# Tuning an antibody against a DUF4406 domain-containing protein

The target was a DUF4406 domain-containing protein: MKKLFISQPMRGKSDEQIIAERRTAIQTAMHYLNEDVEVIDSFFKAAPHDAKPLWFLGKSLELLSTADVVYFADGWQDYRGCKIEHDCAEAYGIKIL

The starting antibody Fv, numbered sequentially along its heavy (H:) and light (L:) chains, was: VH: EVQLVESGGGLVQPGGSLRLSCAASGFTFRDYPMHWVRQAPGKGLEWVGLIDTKDGSTIYDPKFQDRATISADNSKNTAYLQMNSLRAEDTAVYYCARLSDSDRDYWGQGTLVTVSS VL: DIQMTQSPSSLSASVGDRVTITCRASRDIYKELNWYQQKPGKAPKVLIYYASKLIEGVPSRFSGSGSGTDYTLTISSLQPEDFATYYCLQSFDPPYTFGQGTKVEIK

Predicted structure:
């Protein structure tokens, strides 16, 4: 099954907005691929106590490397992590939806 | 307080038509899609369709698409369901609802439509 | 269209029992599943959204779980006010579709 990575900033968004953005990302990917997709889970529960932002980005990039397509949710341009993920997707030929 | 009040139900003969109204109050009507859901006596819930009150766009369950029309009048905070070519199996309580993905739903009390000779 | 298959269609239980109700979607609905309670003569009331998130004010004995196509509502210790009919609803892709309902009755 093809894998979708969602780069989604969550700060300042309601649950309803976050759910709607994920639905849009999934439906966009299904339309592009003409098949169902597996959404890559990028939430990290077991981070080290003193994990720095770069640790989280590194784990996020590991997950991005397994993606067939990537979707960047509204507001991604305002976040350094999302911008780096976008640059990596472009540089390494991961399809950006 | 949020209130939804359906009206326009009643007895209709097969082949007839009916227009149901859903008067809304207590919230900004144009900010929320309005849904129609029905329930035949002793049966389960059945989604009929929705209207996005912001732009007037509609989505229907295909089984109703040829004979149902959902509309809204934002100046009256009212949504409508027009049903044509009614059959006995359309006998049901019809609800309007403001459904949410993350918050409490609001439903009207329902209005009964009876389709009978 | 996404079909929702809910089971069982009815069950009998005693106060204090653990009750489990399941819904299966005909395709992945990505956790966009809500659970509703309906008492006779009343409109449905949402209990759980996004498969597992409890609506404010709903008792903690209600819980939801699942992903993909398989979803479960659990009532950990049934109370007298919980005898009702329960429905799942998928809201991932229109037409939105309900399960056929599960009537929970007094044993």
């Amino acid at each position: 099954m093809k894998k979708l990575f969602i780069s989604q900033p969550m700060r300042g968004k309601s649950d309803e907005q976050i759910i709607a953005e994920r639905r849009t990302a999934i439906q966009t990917a299904m339309h592009y691929l003409n098949e169902d997709v597996e959404v890559i889970d990028s939430f990290f529960k077991a981070a080290p106590h003193d994990a720095k932002p770069l640790w989280f980005l590194g784990k996020s990039l590991e997950l991005l490397s397994t993606a067939d397509v990537v979707y960047f949710a509204d507001g991604w341009q305002d976040y350094r992590g999302c911008k780096i993920e976008h640059d990596c997707a472009e540089a390494y030929g991961i399809k950006i939806l | 307080e949020v209130q939804l009040v359906e009206s326009g139900g009643g007895l209709v003969q097969p082949g007839g038509s009916l227009r149901l109204s859903c008067a809304a109050s207590g919230f900004t009507f144009r900010d929320y899609p309005m849904h129609w859901v029905r329930q035949a006596p002793g049966k389960g819930l059945e989604w009929v369709g929705l209207i996005d009150t912001k732009d007037g766009s509609t989505i229907y369950d295909p089984k109703f698409q040829d004979r149902a029309t959902i509309s809204a009048d934002n100046s009256k905070n009212t949504a409508y369901l027009q049903m044509n070519s009614l059959r006995a199996e359309d006998t049901a309580v019809y609800y309007c609802a403001r459904l949410s993905d993350s918050d409490r739903d609001y439903w009207g009390q329902g209005t009964l439509v009876t389709v009978s000779s | 269209d996404i079909q929702m298959t809910q089971s069982p269609s009815s069950l009998s239980a005693s106060v204090g029992d653990r009750v489990t109700i399941t819904c299966r979607a005909s395709r992945d609905i990505y956790k966009e599943l809500n659970w509703y309670q309906q008492k006779p003569g009343k409109a449905p009331k949402v209990l759980i959204y996004y498969a597992s998130k409890l609506i404010e004010g709903v008792p903690s004995r209600f819980s939801g779980s699942g992903s993909g196509t398989d979803y479960t509502l659990t009532i950990s210790s049934l109370q007298p006010e919980d005898f009702a009919t329960y429905y799942c609803l998928q809201s991932f892709d229109p037409p939105y579709t309900f399960g056929q309902g599960t009537k929970v009755e007094i044993k």

All the complexes described here were modeled, so every structure and binding outcome is a prediction rather than a measurement.

## CDR-H1, CDR-L3 and CDR-H3

The first design combined H:P33K in CDR-H1 with L:P94K in CDR-L3, and it was predicted to bind more tightly than the start. Neither position held a steady contact with the target, as proline or as lysine, so the contacts did not explain the gain. Replacing proline frees the backbone, and lysine adds positive charge, but neither substitution was tested alone. Both were carried into the working design.

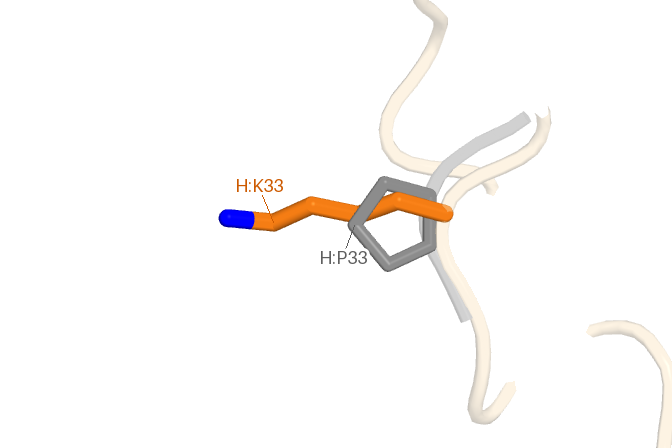
H:P33K, with no target residue near enough to draw; in the close-ups, old side chains are gray, new ones orange and target residues blue. These views use one predicted model apiece and draw its polar contacts as dashes; the discussion ignores those that don't recur across predictions.

With L:F92Q, computed binding went down sharply. L:Phe92, in CDR-L3, had rested against Arg23, Ile26, Gln27 and Met30 on a target helix, while its backbone hydrogen-bonded to Gln27. The glutamine variant had no reliable modeled placement on the target. Isoleucine, methionine and the aliphatic stem of arginine offer a greasy surface that suits a flat ring, and a flexible, polar amide probably covered it poorly. The phenylalanine stayed.

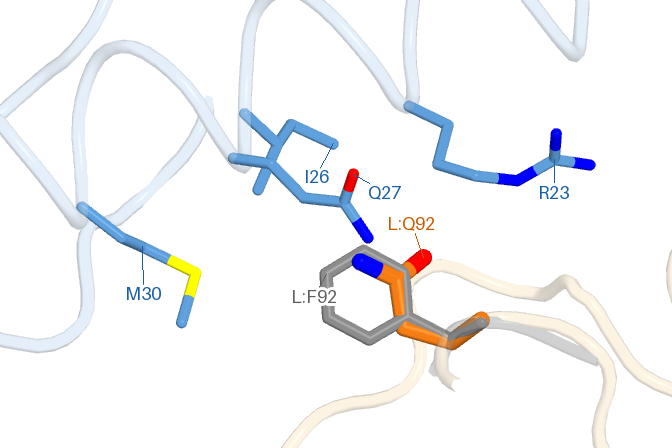
L:F92Q, overlaid on the earlier pose beside target Arg23, Ile26, Gln27 and Met30.

The next design paired H:D101Y with L:F92L and was predicted to bind far more weakly. H:Asp101, in CDR-H3, had formed a salt bridge with target Arg23, which L:Phe92 also touched. Tyrosine removed the charge, while leucine kept position 92 hydrophobic but gave up the ring. The complex could not be modeled with confidence, and either substitution might have been responsible. Neither was kept.

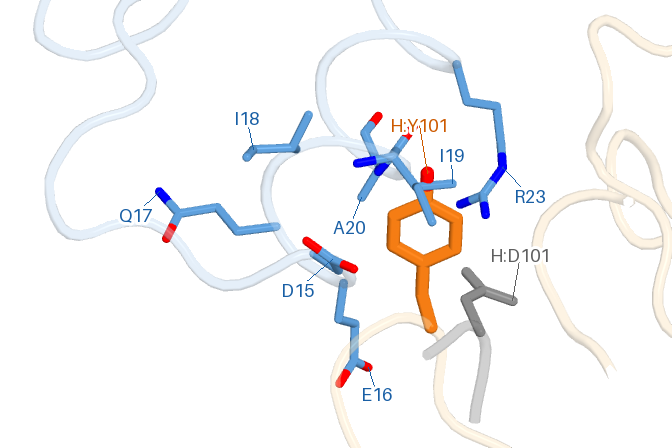
H:D101Y, overlaid on the earlier pose with target residues Asp15 through Ala20 and Arg23.

H:S102D and L:D93S came together, and predicted binding was much weaker. In CDR-H3, H:Ser102 had nestled against target Asp15 and Glu16 and hydrogen-bonded to the Glu16 backbone. L:Asp93 had only grazed target Gln27. Putting a carboxylate beside two acidic residues was a plausible cause of the loss, although the variant gave no dependable pose and the serine at light position 93 could not be ruled out. The working design was unchanged.

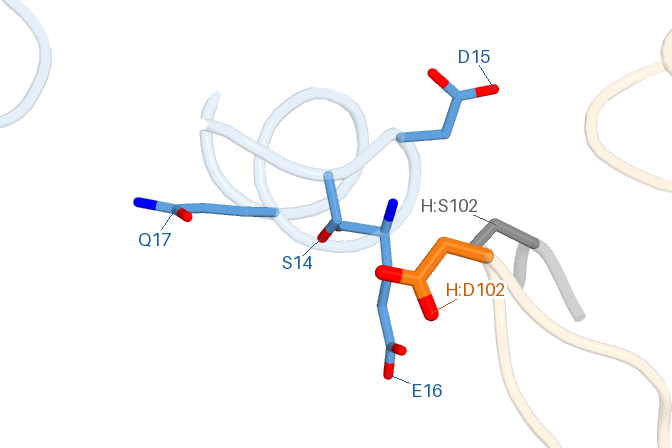
H:S102D, overlaid on the earlier pose near target Ser14, Asp15, Glu16 and Gln17.

Computed binding went up with L:D93Y. Where the aspartate had brushed target Gln27, the tyrosine lay against Met30, extending the aromatic surface beside L:Phe92. Methionine's polarizable sulfur and nonpolar chain make good partners for a ring, which may explain the gain. Some contacts disappeared as well: L:Lys53 lost its salt bridge to target Asp15, and L:Phe92 lost both its packing and its backbone hydrogen bond with Gln27. Those losses were evidently affordable, and L:Tyr93 joined the working design.

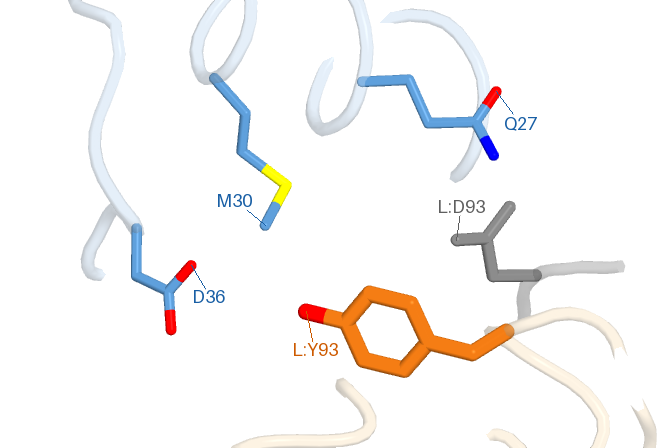
L:D93Y with target Gln27, Met30 and Asp36.

## Around target Asp15 and Glu16

H:D103E left predicted binding about the same. This CDR-H3 aspartate had no lasting contact with the target, and the longer glutamate brought its negative charge close to target Glu16. Elsewhere, H:Asp101 picked up packing against target Ile19, and the salt bridge between L:Lys53 and target Asp15 returned. Repulsion and new contacts may have offset each other, or all may have been minor. The working design retained aspartate.

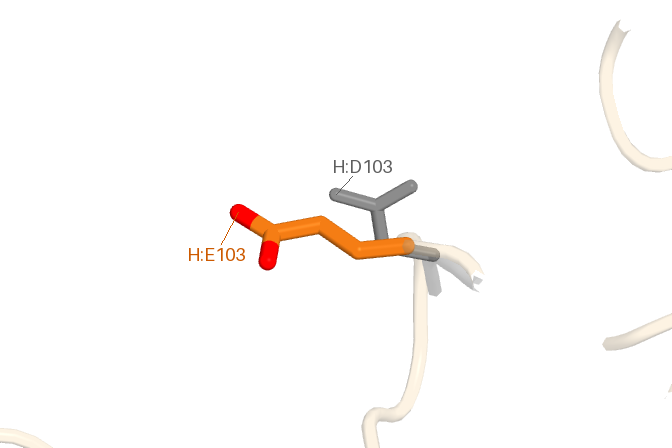
H:D103E, with no target residue within drawing distance.

Computed binding also held level with L:K53R in CDR-L2. The lysine had been only in glancing contact with target Asp15, whereas arginine formed a salt bridge with it. A guanidinium group pairs well with a carboxylate, but surface charges are already well solvated, and exchanging water for a partner can yield little net benefit. That may have been the case here. The substitution was not carried forward.

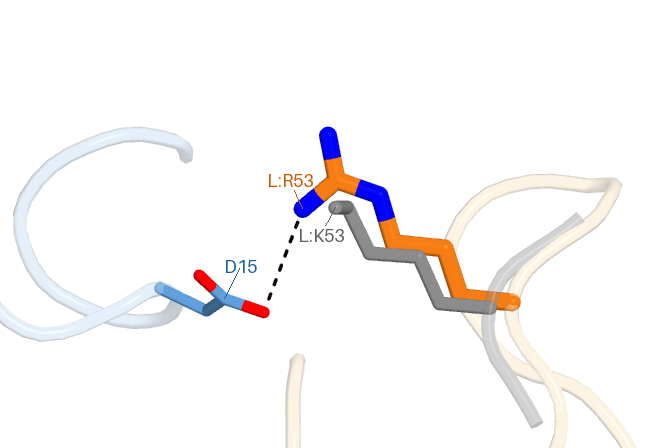
L:K53R and target Asp15.

The design carrying L:Y49E was predicted to bind much more weakly. L:Tyr49, a framework residue just before CDR-L2, had hydrogen-bonded to target Asp15, and glutamate made no stable contact in its place. H:Ser102 also came away from Asp15, and L:Glu32 from target Ile19, although L:Lys53 regained its salt bridge. A tyrosine hydroxyl can donate a hydrogen bond to aspartate, while a charged glutamate cannot and would tend to repel it. That mismatch probably loosened this end of the interface, so the tyrosine remained.

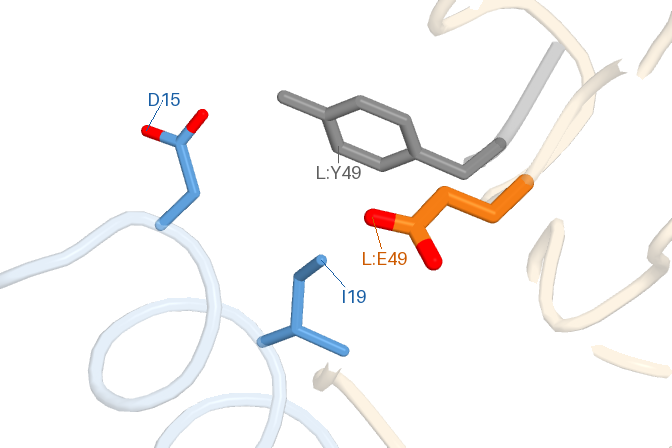
L:Y49E with target Asp15 and Ile19.

## The helix face and its neighboring loop

Predicted binding was far weaker when H:D101S was combined with L:F92R. The original residues had both engaged target Arg23, the aspartate through a salt bridge and the phenylalanine through packing that continued across Ile26 and Met30. Together, the substitutions removed a negative charge and added a positive one near that arginine, while taking a ring off the hydrophobic patch. No trustworthy pose emerged, so their effects could not be separated. Both were dropped.

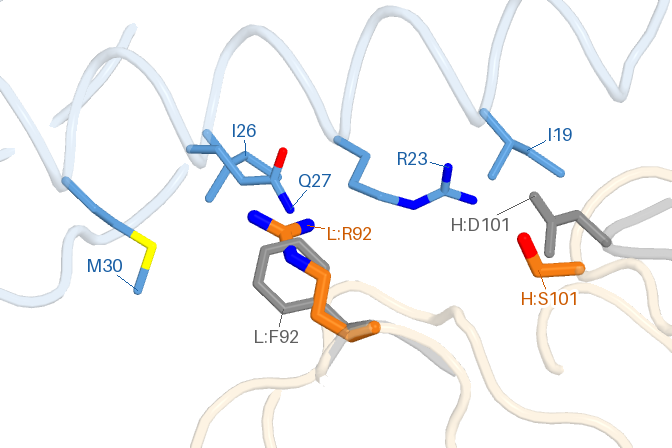
L:F92R and H:D101S, overlaid on the earlier pose with target Ile19, Arg23, Ile26, Gln27 and Met30.

L:D28K reversed a charge in CDR-L1, and computed binding was essentially unchanged. The aspartate had just skimmed target Val37, while the lysine leaned on Met1. L:Tyr30 gained packing against Val37, the L:Lys53 salt bridge to Asp15 reappeared, and the L:Phe92 backbone again hydrogen-bonded to Gln27. These additions brought no clear benefit, a reminder that more contacts need not make a better design. Position 28 appeared to tolerate either charge and was left as aspartate.

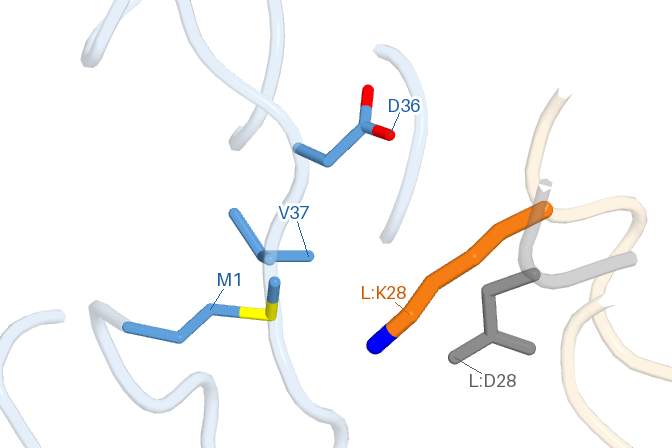
L:D28K among target Met1, Asp36 and Val37.

With L:F92Y, the antibody was predicted to bind far more weakly. Tyrosine added only a hydroxyl to the ring that had covered target Arg23, Ile26 and Met30, yet the model no longer settled on a convincing complex. The site may have had no room for that oxygen, or no partner to compensate for burying it. Without a reliable pose, both explanations remained guesses. The working design kept L:Phe92.

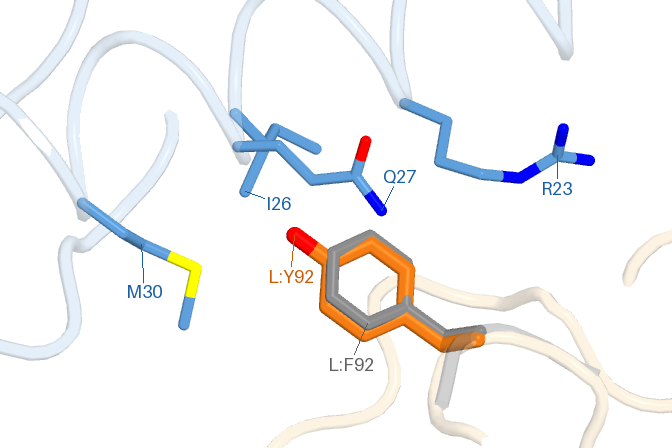
L:F92Y, overlaid on the earlier pose against target Arg23, Ile26, Gln27 and Met30.

L:F92W likewise sent computed binding steeply down. Tryptophan offered a larger aromatic surface for the same patch of target Arg23, Ile26 and Met30, but its placement was too uncertain to assign contacts. Since glutamine, tyrosine and tryptophan had each been disfavored as single substitutions, the site seemed to need the particular size and nonpolar outline of phenylalanine. Being aromatic was not enough, and tryptophan was set aside.

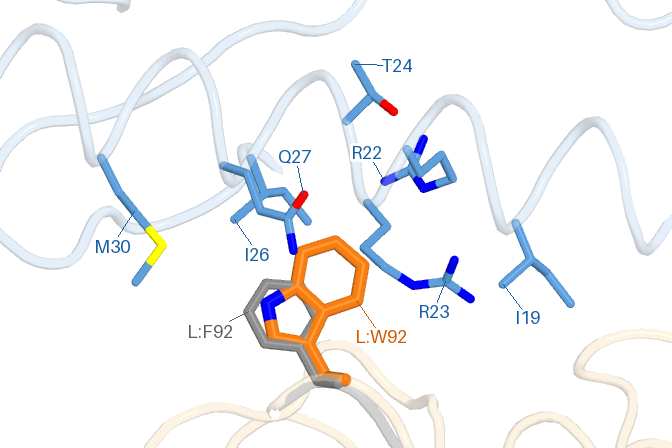
L:F92W, overlaid on the earlier pose with target Ile19, Arg22, Arg23, Thr24, Ile26, Gln27 and Met30.

## Target Ile19 and the light-chain tyrosines

For L:Y50R together with L:Y93N, predicted binding was much weaker. L:Tyr50 in CDR-L2 had covered target Ile19, and L:Tyr93 had covered Met30, so the design exchanged rings for polar side chains at separate hydrophobic spots. Arginine might also have been unwelcome near target Arg22. The modeled arrangement was unreliable, and the pairing concealed how much each substitution mattered. Both tyrosines were retained.

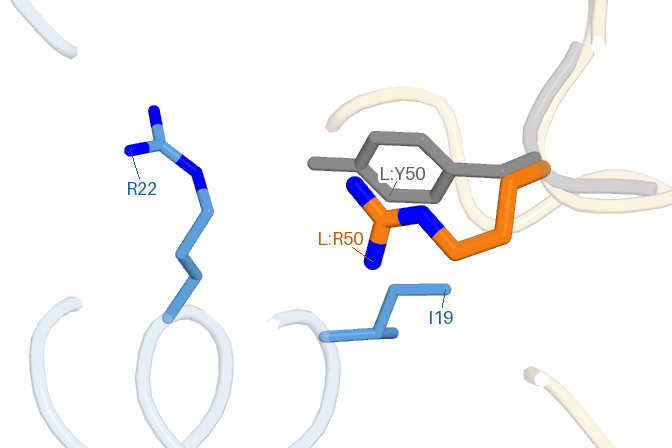
L:Y50R, overlaid on the earlier pose near target Ile19 and Arg22.

The H:D101F design was predicted to bind more tightly. It gave up the salt bridge from H:Asp101 to target Arg23, and the new ring made only light contact with Ile19. L:Lys53 now packed against target Asp15, while H:Ser102 lost its hydrogen bond to the Glu16 backbone. These shifts did not clearly account for the gain, though removing a negative charge near the target's acidic pair may have helped.

H:Phe101 entered the working design. Its result showed that the salt bridge was dispensable, which suggested, without proving it, that position 92 had driven the losses in the earlier pairs involving H:D101Y and H:D101S.

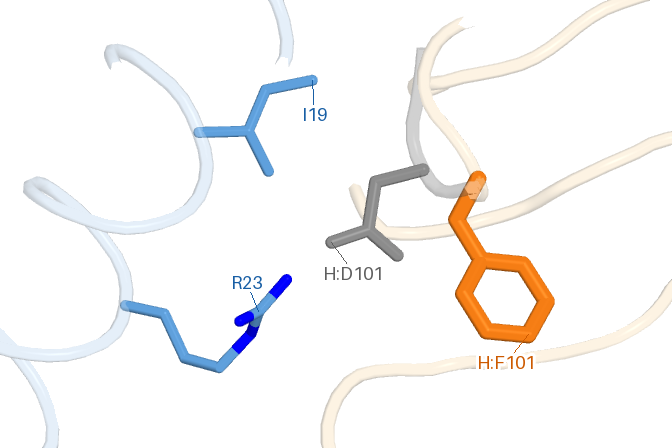
H:D101F with target Ile19 and Arg23.

Computed binding dropped a long way with L:R27M and L:Y50V. L:Arg27, in CDR-L1, had formed a salt bridge with Asp36 in a target loop, which neutral methionine could not do. Valine was hydrophobic but may have been too short to replace L:Tyr50 against target Ile19. The model offered no firm pose, and neither substitution was adopted. Both designs that altered L:Tyr50 had fared poorly, but each also carried another change.

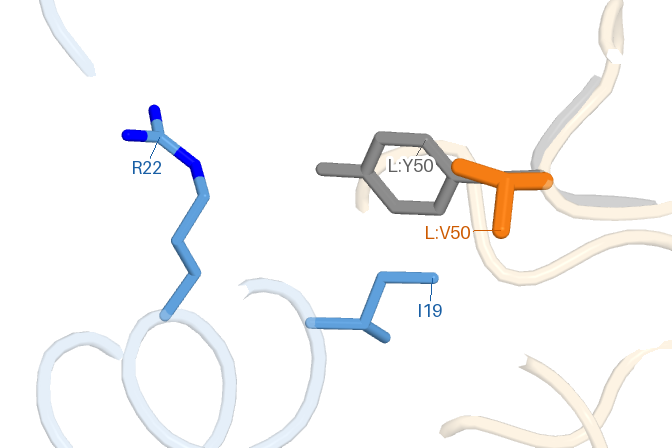
L:Y50V, overlaid on the earlier pose beside target Ile19 and Arg22.

With L:Y30K in CDR-L1, predicted binding was weaker. The tyrosine had spanned the target's helix and loop, touching Ile26, Met30 and Val39 and hydrogen-bonding to the backbone of Val37. Lysine preserved the Ile26 contact and the hydrogen bond, but not the packing on Met30 and Val39. It formed a salt bridge with target Asp36, while L:Arg27 lost its own to that residue and L:Glu32 lost contact with Ile19. In effect, one salt bridge replaced another as nonpolar coverage shrank, which probably explains the decline. L:Tyr30 stayed.

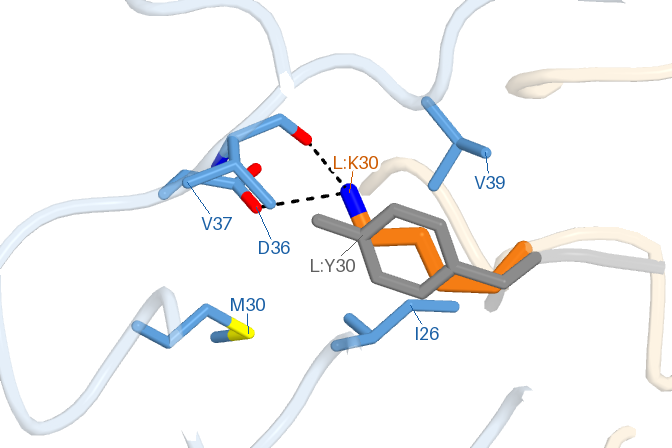
L:Y30K with target Ile26, Met30, Asp36, Val37 and Val39.

## The whole interface

The best design overall carried H:P33K, H:D101F, L:D93Y and L:P94K. It had a confidently modeled interface and was predicted to bind far more tightly than the starting antibody.

Its sequence was: VH: EVQLVESGGGLVQPGGSLRLSCAASGFTFRDYKMHWVRQAPGKGLEWVGLIDTKDGSTIYDPKFQDRATISADNSKNTAYLQMNSLRAEDTAVYYCARLSFSDRDYWGQGTLVTVSS VL: DIQMTQSPSSLSASVGDRVTITCRASRDIYKELNWYQQKPGKAPKVLIYYASKLIEGVPSRFSGSGSGTDYTLTISSLQPEDFATYYCLQSFYKPYTFGQGTKVEIK

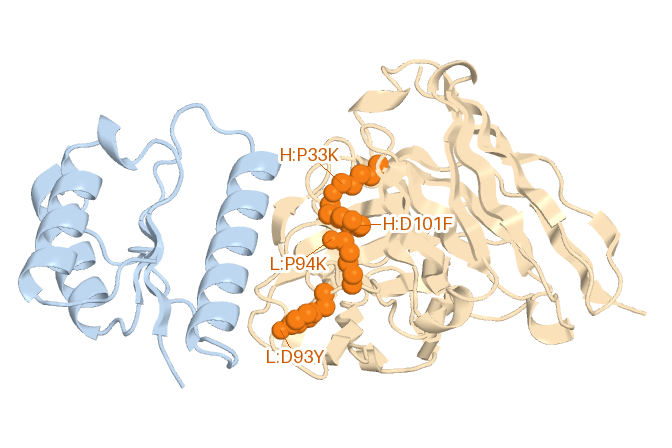
The final complex, with the target in pale blue, the antibody in pale orange and the side chains that differ from the start as orange spheres.

Against this target, the predictions favored light-chain aromatic rings spread along the exposed helix face. The clearest preference was for phenylalanine at L:92, over target Arg23, Ile26 and Met30, where even tyrosine and tryptophan were poor replacements. L:Tyr30 linked that patch to the loop at Val37 and Val39, and L:Tyr49 and L:Tyr50 covered Ile19, though the evidence for L:Tyr50 came only from paired substitutions. Tyrosine at L:93 and phenylalanine at H:101 each outperformed aspartate, even though neither was a prominent contact in the final model. The lysines at H:33 and L:94 were favored as a pair, for reasons that remained unclear.

Among the polar contacts, the predictions favored a hydrogen-bond donor at L:49 for target Asp15 and, less certainly, a small neutral residue at H:102 beside Asp15 and Glu16. Salt bridges from L:Glu32 to target Arg23 and from L:Arg27 to Asp36 were present in the final model, though neither was tested alone, and an added one at L:53 brought no clear gain. The changes to avoid, by these predictions, were replacing L:Phe92, placing acidic side chains directly against Asp15 and Glu16, and trading a well-packed ring for a charge.